# Side-chain edits in a minibinder against Ligilactobacillus equi NAD(+) diphosphatase

The binder covers a surface of Ligilactobacillus equi NAD(+) diphosphatase that combines a patch of acidic residues, several tyrosines and a largely nonpolar stretch of β-strands. The 63-residue minibinder meets it mainly through its first and third helices and its C-terminal tail. All structures and outcomes described here are model predictions, and none has been checked by experiment.

Target sequence: MRIEKVISMIVVNQQTDEILLIQQYGRKKNILVAGYLYQGENLKTAVKRELAEETGLTPTAIHFNRSKFYQPSNTLMCNFTVVVDGLEDFKVNNEVDRYAWFSRSKAQEAIWPGSLAEEFLLAYLNEKN

Starting binder sequence: EPDTPAEAALRREIRKVHRETEDPAEIMRRVLAFIAEKGFPLTPRIIRIVRKVKVHLMFTNSQ

A model of the two together, with the target as the first chain:
Amino acid sequence: MRIEKVISMIVVNQQTDEILLIQQYGRKKNILVAGYLYQGENLKTAVKRELAEETGLTPTAIHFNRSKFYQPSNTLMCNFTVVVDGLEDFKVNNEVDRYAWFSRSKAQEAIWPGSLAEEFLLAYLNEKN
Amino acid sequence: EPDTPAEAALRREIRKVHRETEDPAEIMRRVLAFIAEKGFPLTPRIIRIVRKVKVHLMFTNSQ
Repeated sequence: MRIEKVISMIVVNQQTDEILLIQQYGRKKNILVAGYLYQGENLKTAVKRELAEETGLTPTAIHFNRSKFYQPSNTLMCNFTVVVDGLEDFKVNNEVDRYAWFSRSKAQEAIWPGSLAEEFLLAYLNEKN
Repeated sequence: EPDTPAEAALRREIRKVHRETEDPAEIMRRVLAFIAEKGFPLTPRIIRIVRKVKVHLMFTNSQ
């Protein structure tokens, strides 16, 4: 049995303490930056690669938050806090339609309701007291 | 690195499918069917494009 491995990230702007949400594939609902872990790839390497590919941003810090095993797809989901300096220009790629920075409370309101992305965001917000 | 014509066509179809249905299984079925219909080679980049759709759909799912 093969377990799939994916990452997602709470991208935090160091200047404003805001959280990045994105929209993809023409959908008008906000989610987290996420990607696939390549075979043999270090988790932090995957985070840096996905952030660069989807946003053009470079992390200044990467912190592991938590994981979840999502049984319907036999997938280990790893979530990270990723700090960016906030001075770099966002580079929209072929996979990201829109992005915005949200305050913590507005991110909670704006994220796709009922999604696994929401679950990870709420867990992050509840752990940061 | 810019998309090849096949990759660009695939990305356009992915967006079209997402506009037409919210069902993740139907989205994946139509994306894979499009690749087969057009005869696109399963290059590393084509595979990666499809995997990114799969990851997106995973994080939009709920129990």

Each mutant is made from, and compared with, the parent sequence, meaning the best binder design up to that point.

## R11->S/R51->Y

Predicted binding strength for the R11->S/R51->Y mutant seems lower than for the parent sequence. In helix 1, R11 lies against target N94 and pairs with E95, whereas the short serine makes no lasting contact. In helix 3, Y51 still rests on target Y36 but lacks the arginine's hydrogen bond to it. Either loss could contribute.

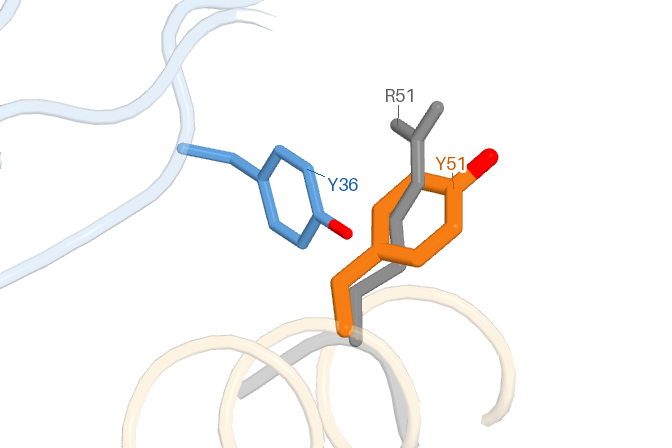
R51->Y beside target Y36, with the old side chain in gray, the new one in orange and target residues in blue. These views use one predicted model apiece and draw its polar contacts as dashes; a bond that most other predictions lack is treated as absent in the text.

## H18->A/T60->V

Predicted binding after H18->A/T60->V is about the same. A18, in helix 1, still touches target R27 but gives up the hydrogen bond there and the contact with Y25. Binder H56 shifts its hydrogen bond from target Q24 to R27, possibly compensating. In helix 3, V60 meets target W112 as the similarly shaped threonine does.

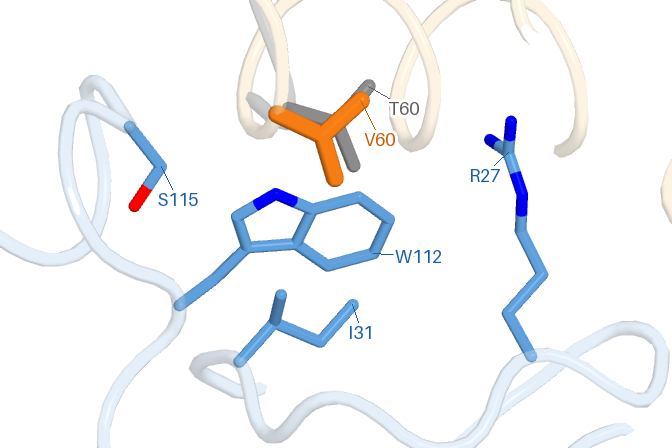
T60->V with target R27, I31, W112 and S115.

## H18->E/S62->N

Versus the parent sequence, the H18->E/S62->N mutant is predicted to be a far weaker binder. E18 forms a salt bridge with target R27, but the backbone hydrogen bonds that binder residues 18 and 21 make with R27 disappear. In the tail, N62 loses the serine's bond to target G114, and binder N61 lets go of L116. The new charge pair apparently cannot offset these losses.

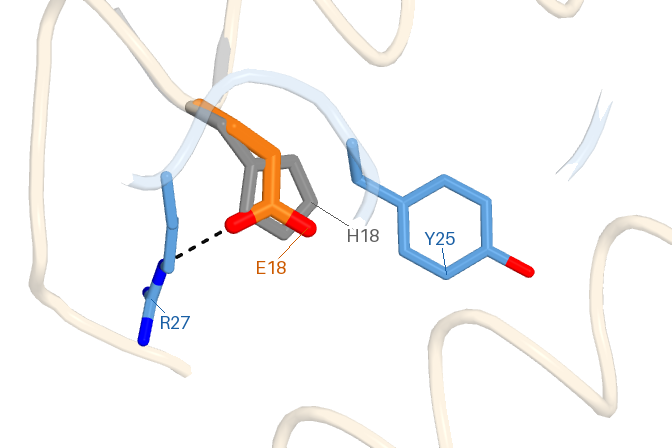
H18->E with target Y25 and R27.

## R15->L/R48->F

Computed binding strength for R15->L/R48->F seems lower than for the parent sequence. L15, in helix 1, keeps the contact with target Y25 but cannot form a salt bridge with D97. In helix 3, R48 only grazes target Y38, while F48 lies against acidic E95. Further along, binder F59 loses its backbone bonds to target L116 and A117, which may also matter.

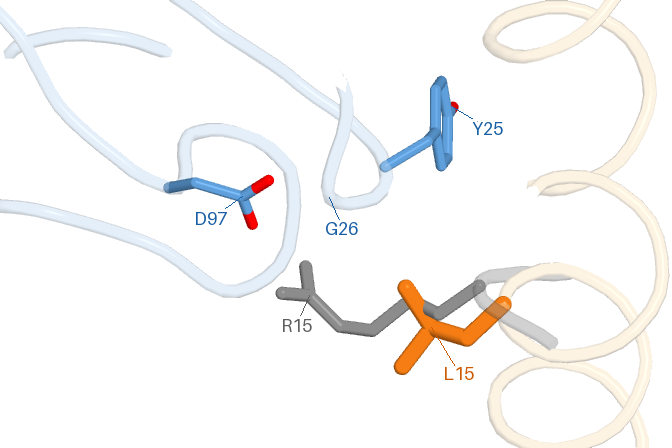
R15->L with target Y25, G26 and D97.

## K54->A/F59->M

Modelled binding after K54->A/F59->M is essentially unchanged. Both positions lie in helix 3, where alanine removes the salt bridge from K54 to target E4. F59 occupies a pocket lined by target V6, S8, A34, M77, L116 and F120. M59 settles against S8, L32, A34 and A117 and retains the backbone bonds, suggesting that a flexible nonpolar chain can replace the ring.

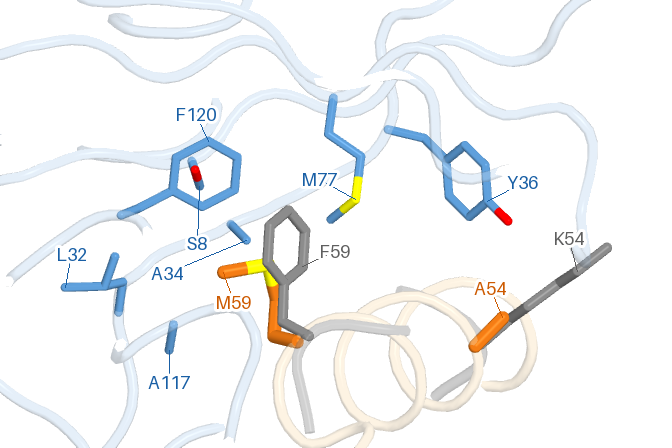
F59->M and K54->A with target S8, L32, A34, Y36, M77, A117 and F120.

## R15->M/R51->E

Versus the parent sequence, R15->M/R51->E is predicted to be a roughly equal binder. M15 forfeits the salt bridge with target D97 but lies along Y25 and G26. Despite the charge reversal, E51 stays on target Y36 and adds a hydrogen bond to Y38. Neither arginine appears indispensable, although a gain at one position could mask a loss at the other.

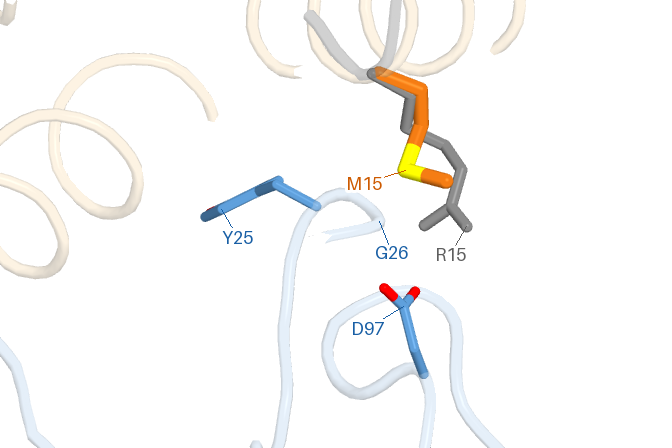
R15->M with target Y25, G26 and D97.

## M58->P/F59->M

Predicted binding strength for M58->P/F59->M is far lower than for the parent sequence. M58 normally rests on target T75 and M77, but this mutant cannot be placed reliably, so its contacts are unknown. Since M59 is tolerated alongside A54, proline is the likelier cause. It lacks a backbone NH and may distort the end of helix 3.

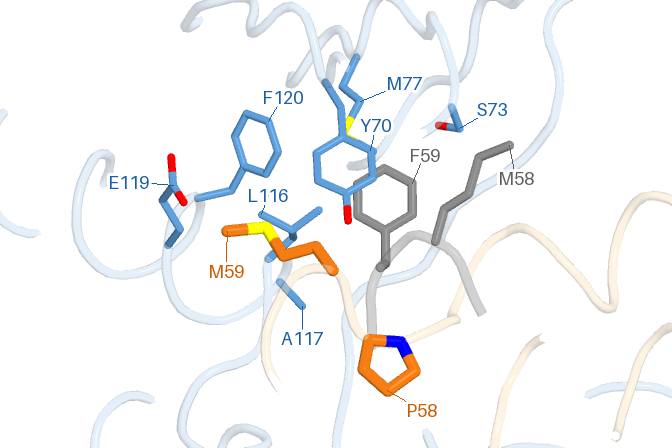
F59->M and M58->P, laid onto the parent's pose, with target Y70, S73, M77, L116, A117, E119 and F120.

## R48->F/F59->V

Binding after R48->F/F59->V is expected to be much weaker. F48 sits against target E53 and E95, whose charges it cannot balance. V59 keeps the backbone bonds to target L116 and A117 but loses the phenylalanine's packing in the pocket. A short, branched side chain probably leaves that space underfilled, though F48 may share the cost.

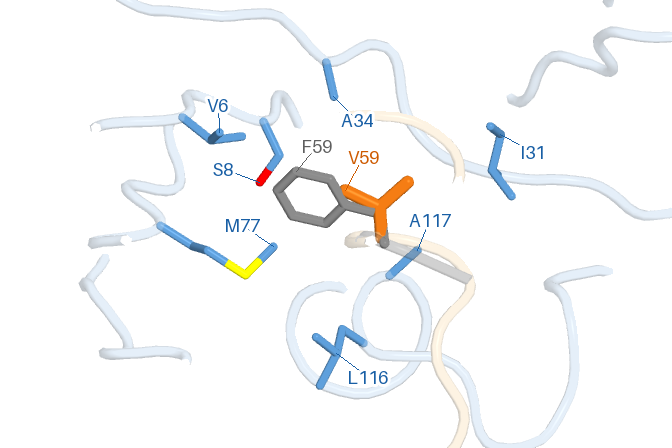
F59->V with target V6, S8, I31, A34, M77, L116 and A117.

## R15->G/R51->Y

Against the parent sequence, R15->G/R51->Y is predicted to be the weaker binder. Glycine abandons both target Y25 and D97, and may also loosen helix 1. Y51 again touches target Y36 without a hydrogen bond. Both mutants carrying Y51 fall behind, but each also removes an arginine from helix 1, so the tyrosine's share is unclear.

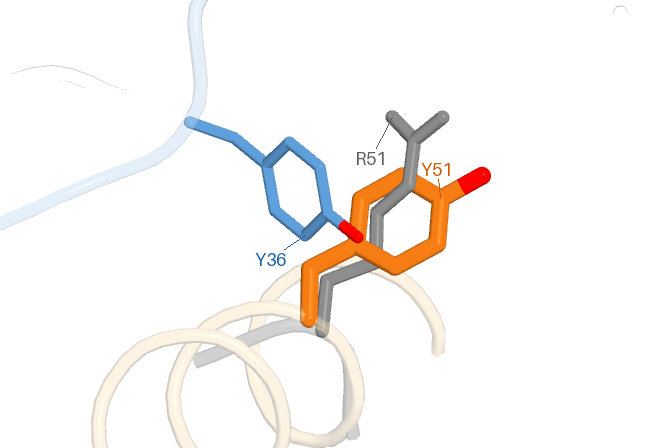
R51->Y with target Y36.

## M58->I/T60->M

Modelled binding strength for M58->I/T60->M seems lower than for the parent sequence. I58 keeps the methionine's contacts with target T75 and M77 and adds Y70, while M60 stays against W112 as threonine does. Binder E22 also gains a salt bridge with target R27. These contacts do not explain the decline.

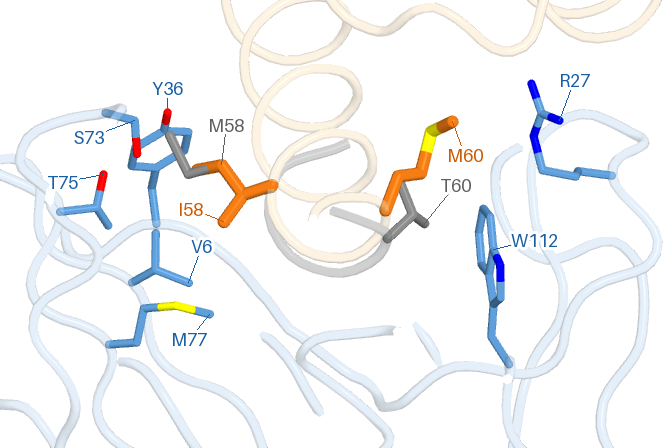
M58->I and T60->M with target V6, R27, Y36, S73, T75, M77 and W112.

## R11->L/R15->A

Predicted binding after R11->L/R15->A is far weaker. L11 touches target Y25 instead of N94 and E95, and A15 scarcely reaches the surface, so helix 1 loses its salt bridges to E95 and D97 together. The backbone bonds of binder H18 and T21 with target R27 also go. New charge pairs from binder R45 and R48 seem unable to compensate.

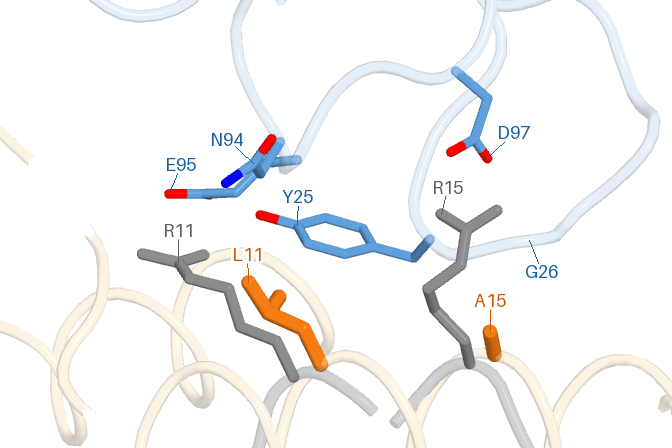
R11->L and R15->A with target Y25, G26, N94, E95 and D97.

## R15->Y/M58->P

Versus the parent sequence, R15->Y/M58->P is expected to be a much weaker binder. Y15 looks well accommodated, lying on target Y25 and G26 and hydrogen bonding to N94 and D97. P58, however, contacts target W112 instead of T75 and M77, and binder F59 slips away from V6 and S8. A second steep drop with proline again points to disruption of helix 3.

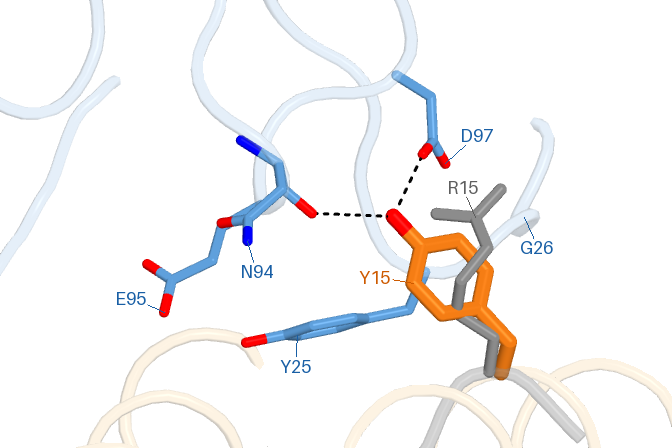
R15->Y with target Y25, G26, N94, E95 and D97.

## D3->N/R48->V

Computed binding strength for D3->N/R48->V seems level with the parent sequence. In the N-terminal loop, D3 hydrogen bonds to target N94, which N3 merely brushes. V48, like the arginine, hardly meets target Y38. Both positions appear peripheral in this parent.

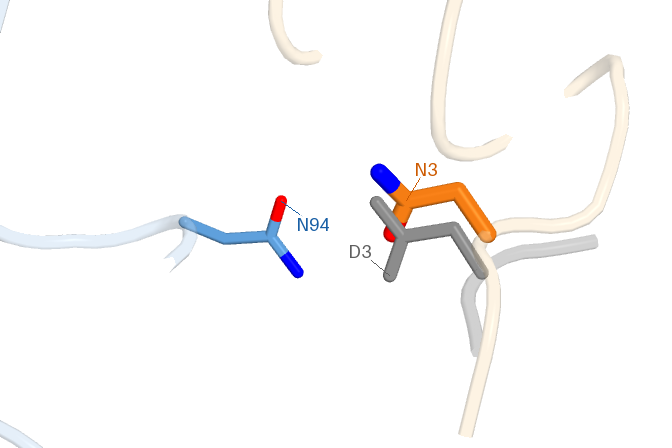
D3->N with target N94.

## R11->I/N61->K

Modelled binding after R11->I/N61->K is weaker. I11 remains against target N94 and E95 but has no charge for the salt bridge. In the tail, K61 only skims the target and loses the backbone bond that N61 makes with L116. Every mutant replacing R11 falls behind, which suggests that its charge helps, although it is never changed alone.

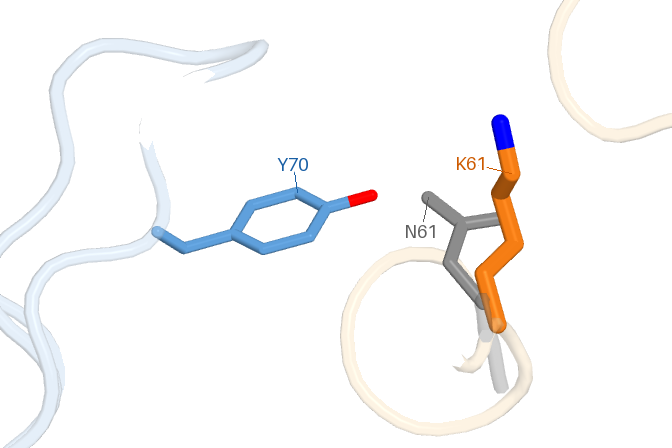
N61->K with target Y70.

## K52->M/F59->M

Versus the parent sequence, K52->M/F59->M is predicted to be the stronger binder, and it becomes the new parent. In helix 3, K52 forms salt bridges with target E50, E53, E54 and E95. M52 instead lies against G35 and E50, while binder R48 takes over the pairing with E50 and E95. M59 fills the pocket, touching target S8, I31, A34, M77, L116, A117 and F120.

Confining a lysine strips water from its charge, so methionine may suit this site better when a nearby arginine serves the acidic patch. The earlier level result with M59 hints that M52 matters, but neither edit is isolated.

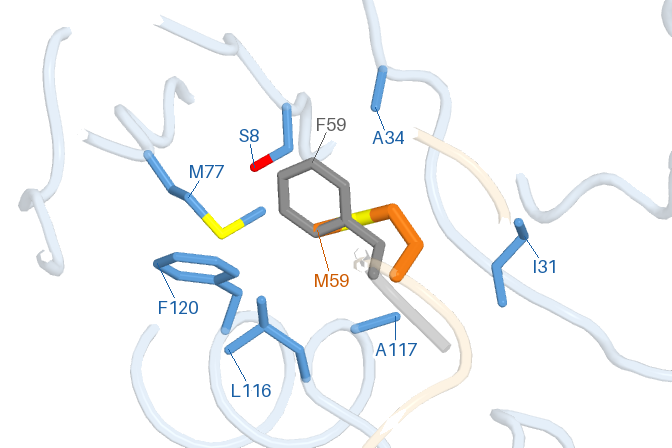
F59->M with target S8, I31, A34, M77, L116, A117 and F120.

## M59->T/Q63->Y

Predicted binding strength for M59->T/Q63->Y seems lower than for the new parent sequence. T59 makes backbone bonds with target L116 and A117, but its packing shrinks to M77 alone. At the C-terminus, Y63 reaches target S73, whereas Q63 has almost no contact. As with valine, a short side chain at 59 probably underfills the pocket.

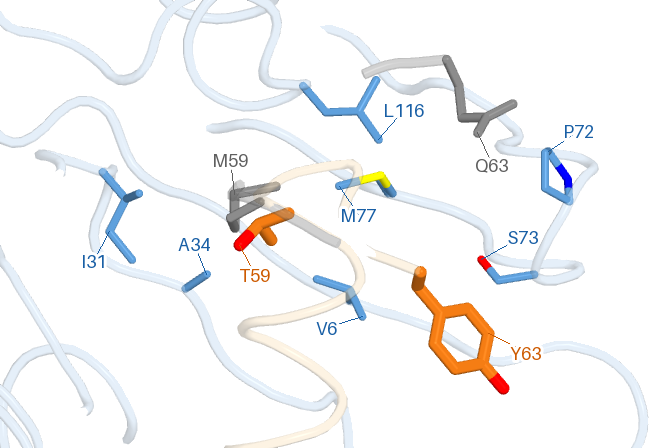
M59->T and Q63->Y with target V6, I31, A34, P72, S73, M77 and L116.

## D3->I/R48->Y

Expected binding after D3->I/R48->Y is about the same. I3 touches target N94 without the aspartate's hydrogen bond. Y48 trades the salt bridges with target E50 and E95 for packing against both and a hydrogen bond to E50. It also removes a positive charge from beside target R49, so gains and losses may cancel.

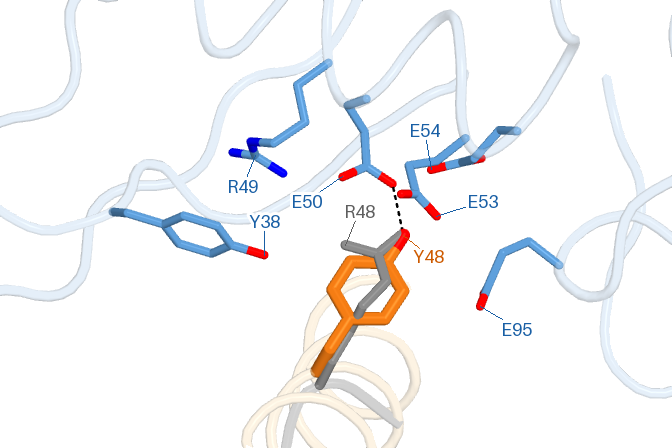
R48->Y with target Y38, R49, E50, E53, E54 and E95.

## M58->Q/Q63->F

Versus the parent sequence, M58->Q/Q63->F is predicted to be the stronger binder, and both edits are kept. M58 makes only packing contacts with target Y70 and T75. Q58 stays against Y70 and hydrogen bonds to E4, S73 and T75, so its amide seems well matched to this polar rim. F63 engages the previously loose C-terminus, resting on target Y70 and bonding to it through the backbone. Either edit, or both, may supply the gain.

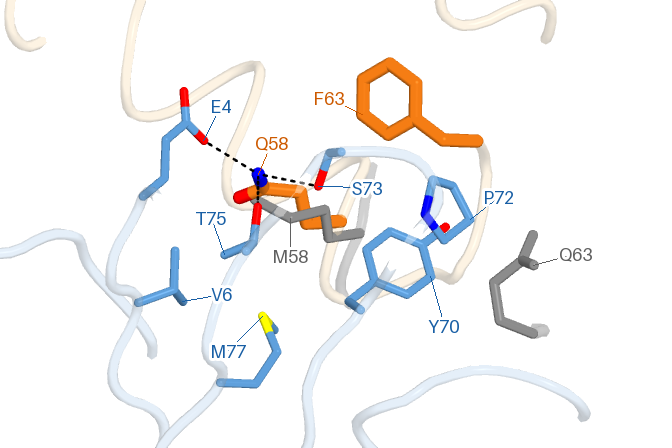
M58->Q and Q63->F with target E4, V6, Y70, P72, S73, T75 and M77.

## Combined design: K52->M/M58->Q/F59->M/Q63->F

The best design overall carries K52->M/M58->Q/F59->M/Q63->F. It is predicted to bind far better than the starting design, and its interface is modelled with confidence.

Final binder sequence: EPDTPAEAALRREIRKVHRETEDPAEIMRRVLAFIAEKGFPLTPRIIRIVRMVKVHLQMTNSF

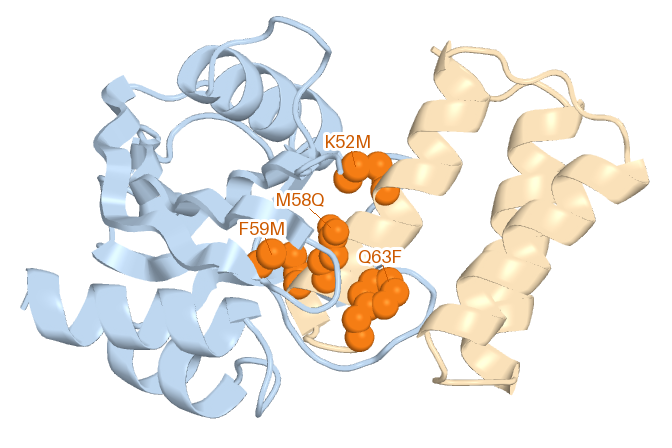
The final complex, with the target in pale blue, the binder in pale orange and side chains that differ from the start as orange spheres.

## What the target wants from a binder

The predictions favor an intact helix 3 that places a sizeable nonpolar side chain at binder position 59, methionine or phenylalanine, in the pocket around target S8, A34 and M77. The backbone there bonds to target L116 and A117. Nearby, the favored design has methionine at 52 and valine at 55 over target G35 and Y36, glutamine at 58 for the polar rim of E4, S73 and T75, and phenylalanine at 63 against Y70.

In helix 1, the predictions favor keeping R11 near target N94 and E95, and a long side chain at 15, arginine or methionine, along Y25. Binder positions 3 and 48 are more permissive, although both mutants with F48 fare worse.

The predictions argue against proline at 58, short branched residues at 59, removing both R11 and R15, and tail edits that break hydrogen bonds to target G114 and L116. Because all edits come in pairs, these single-position preferences remain inferences.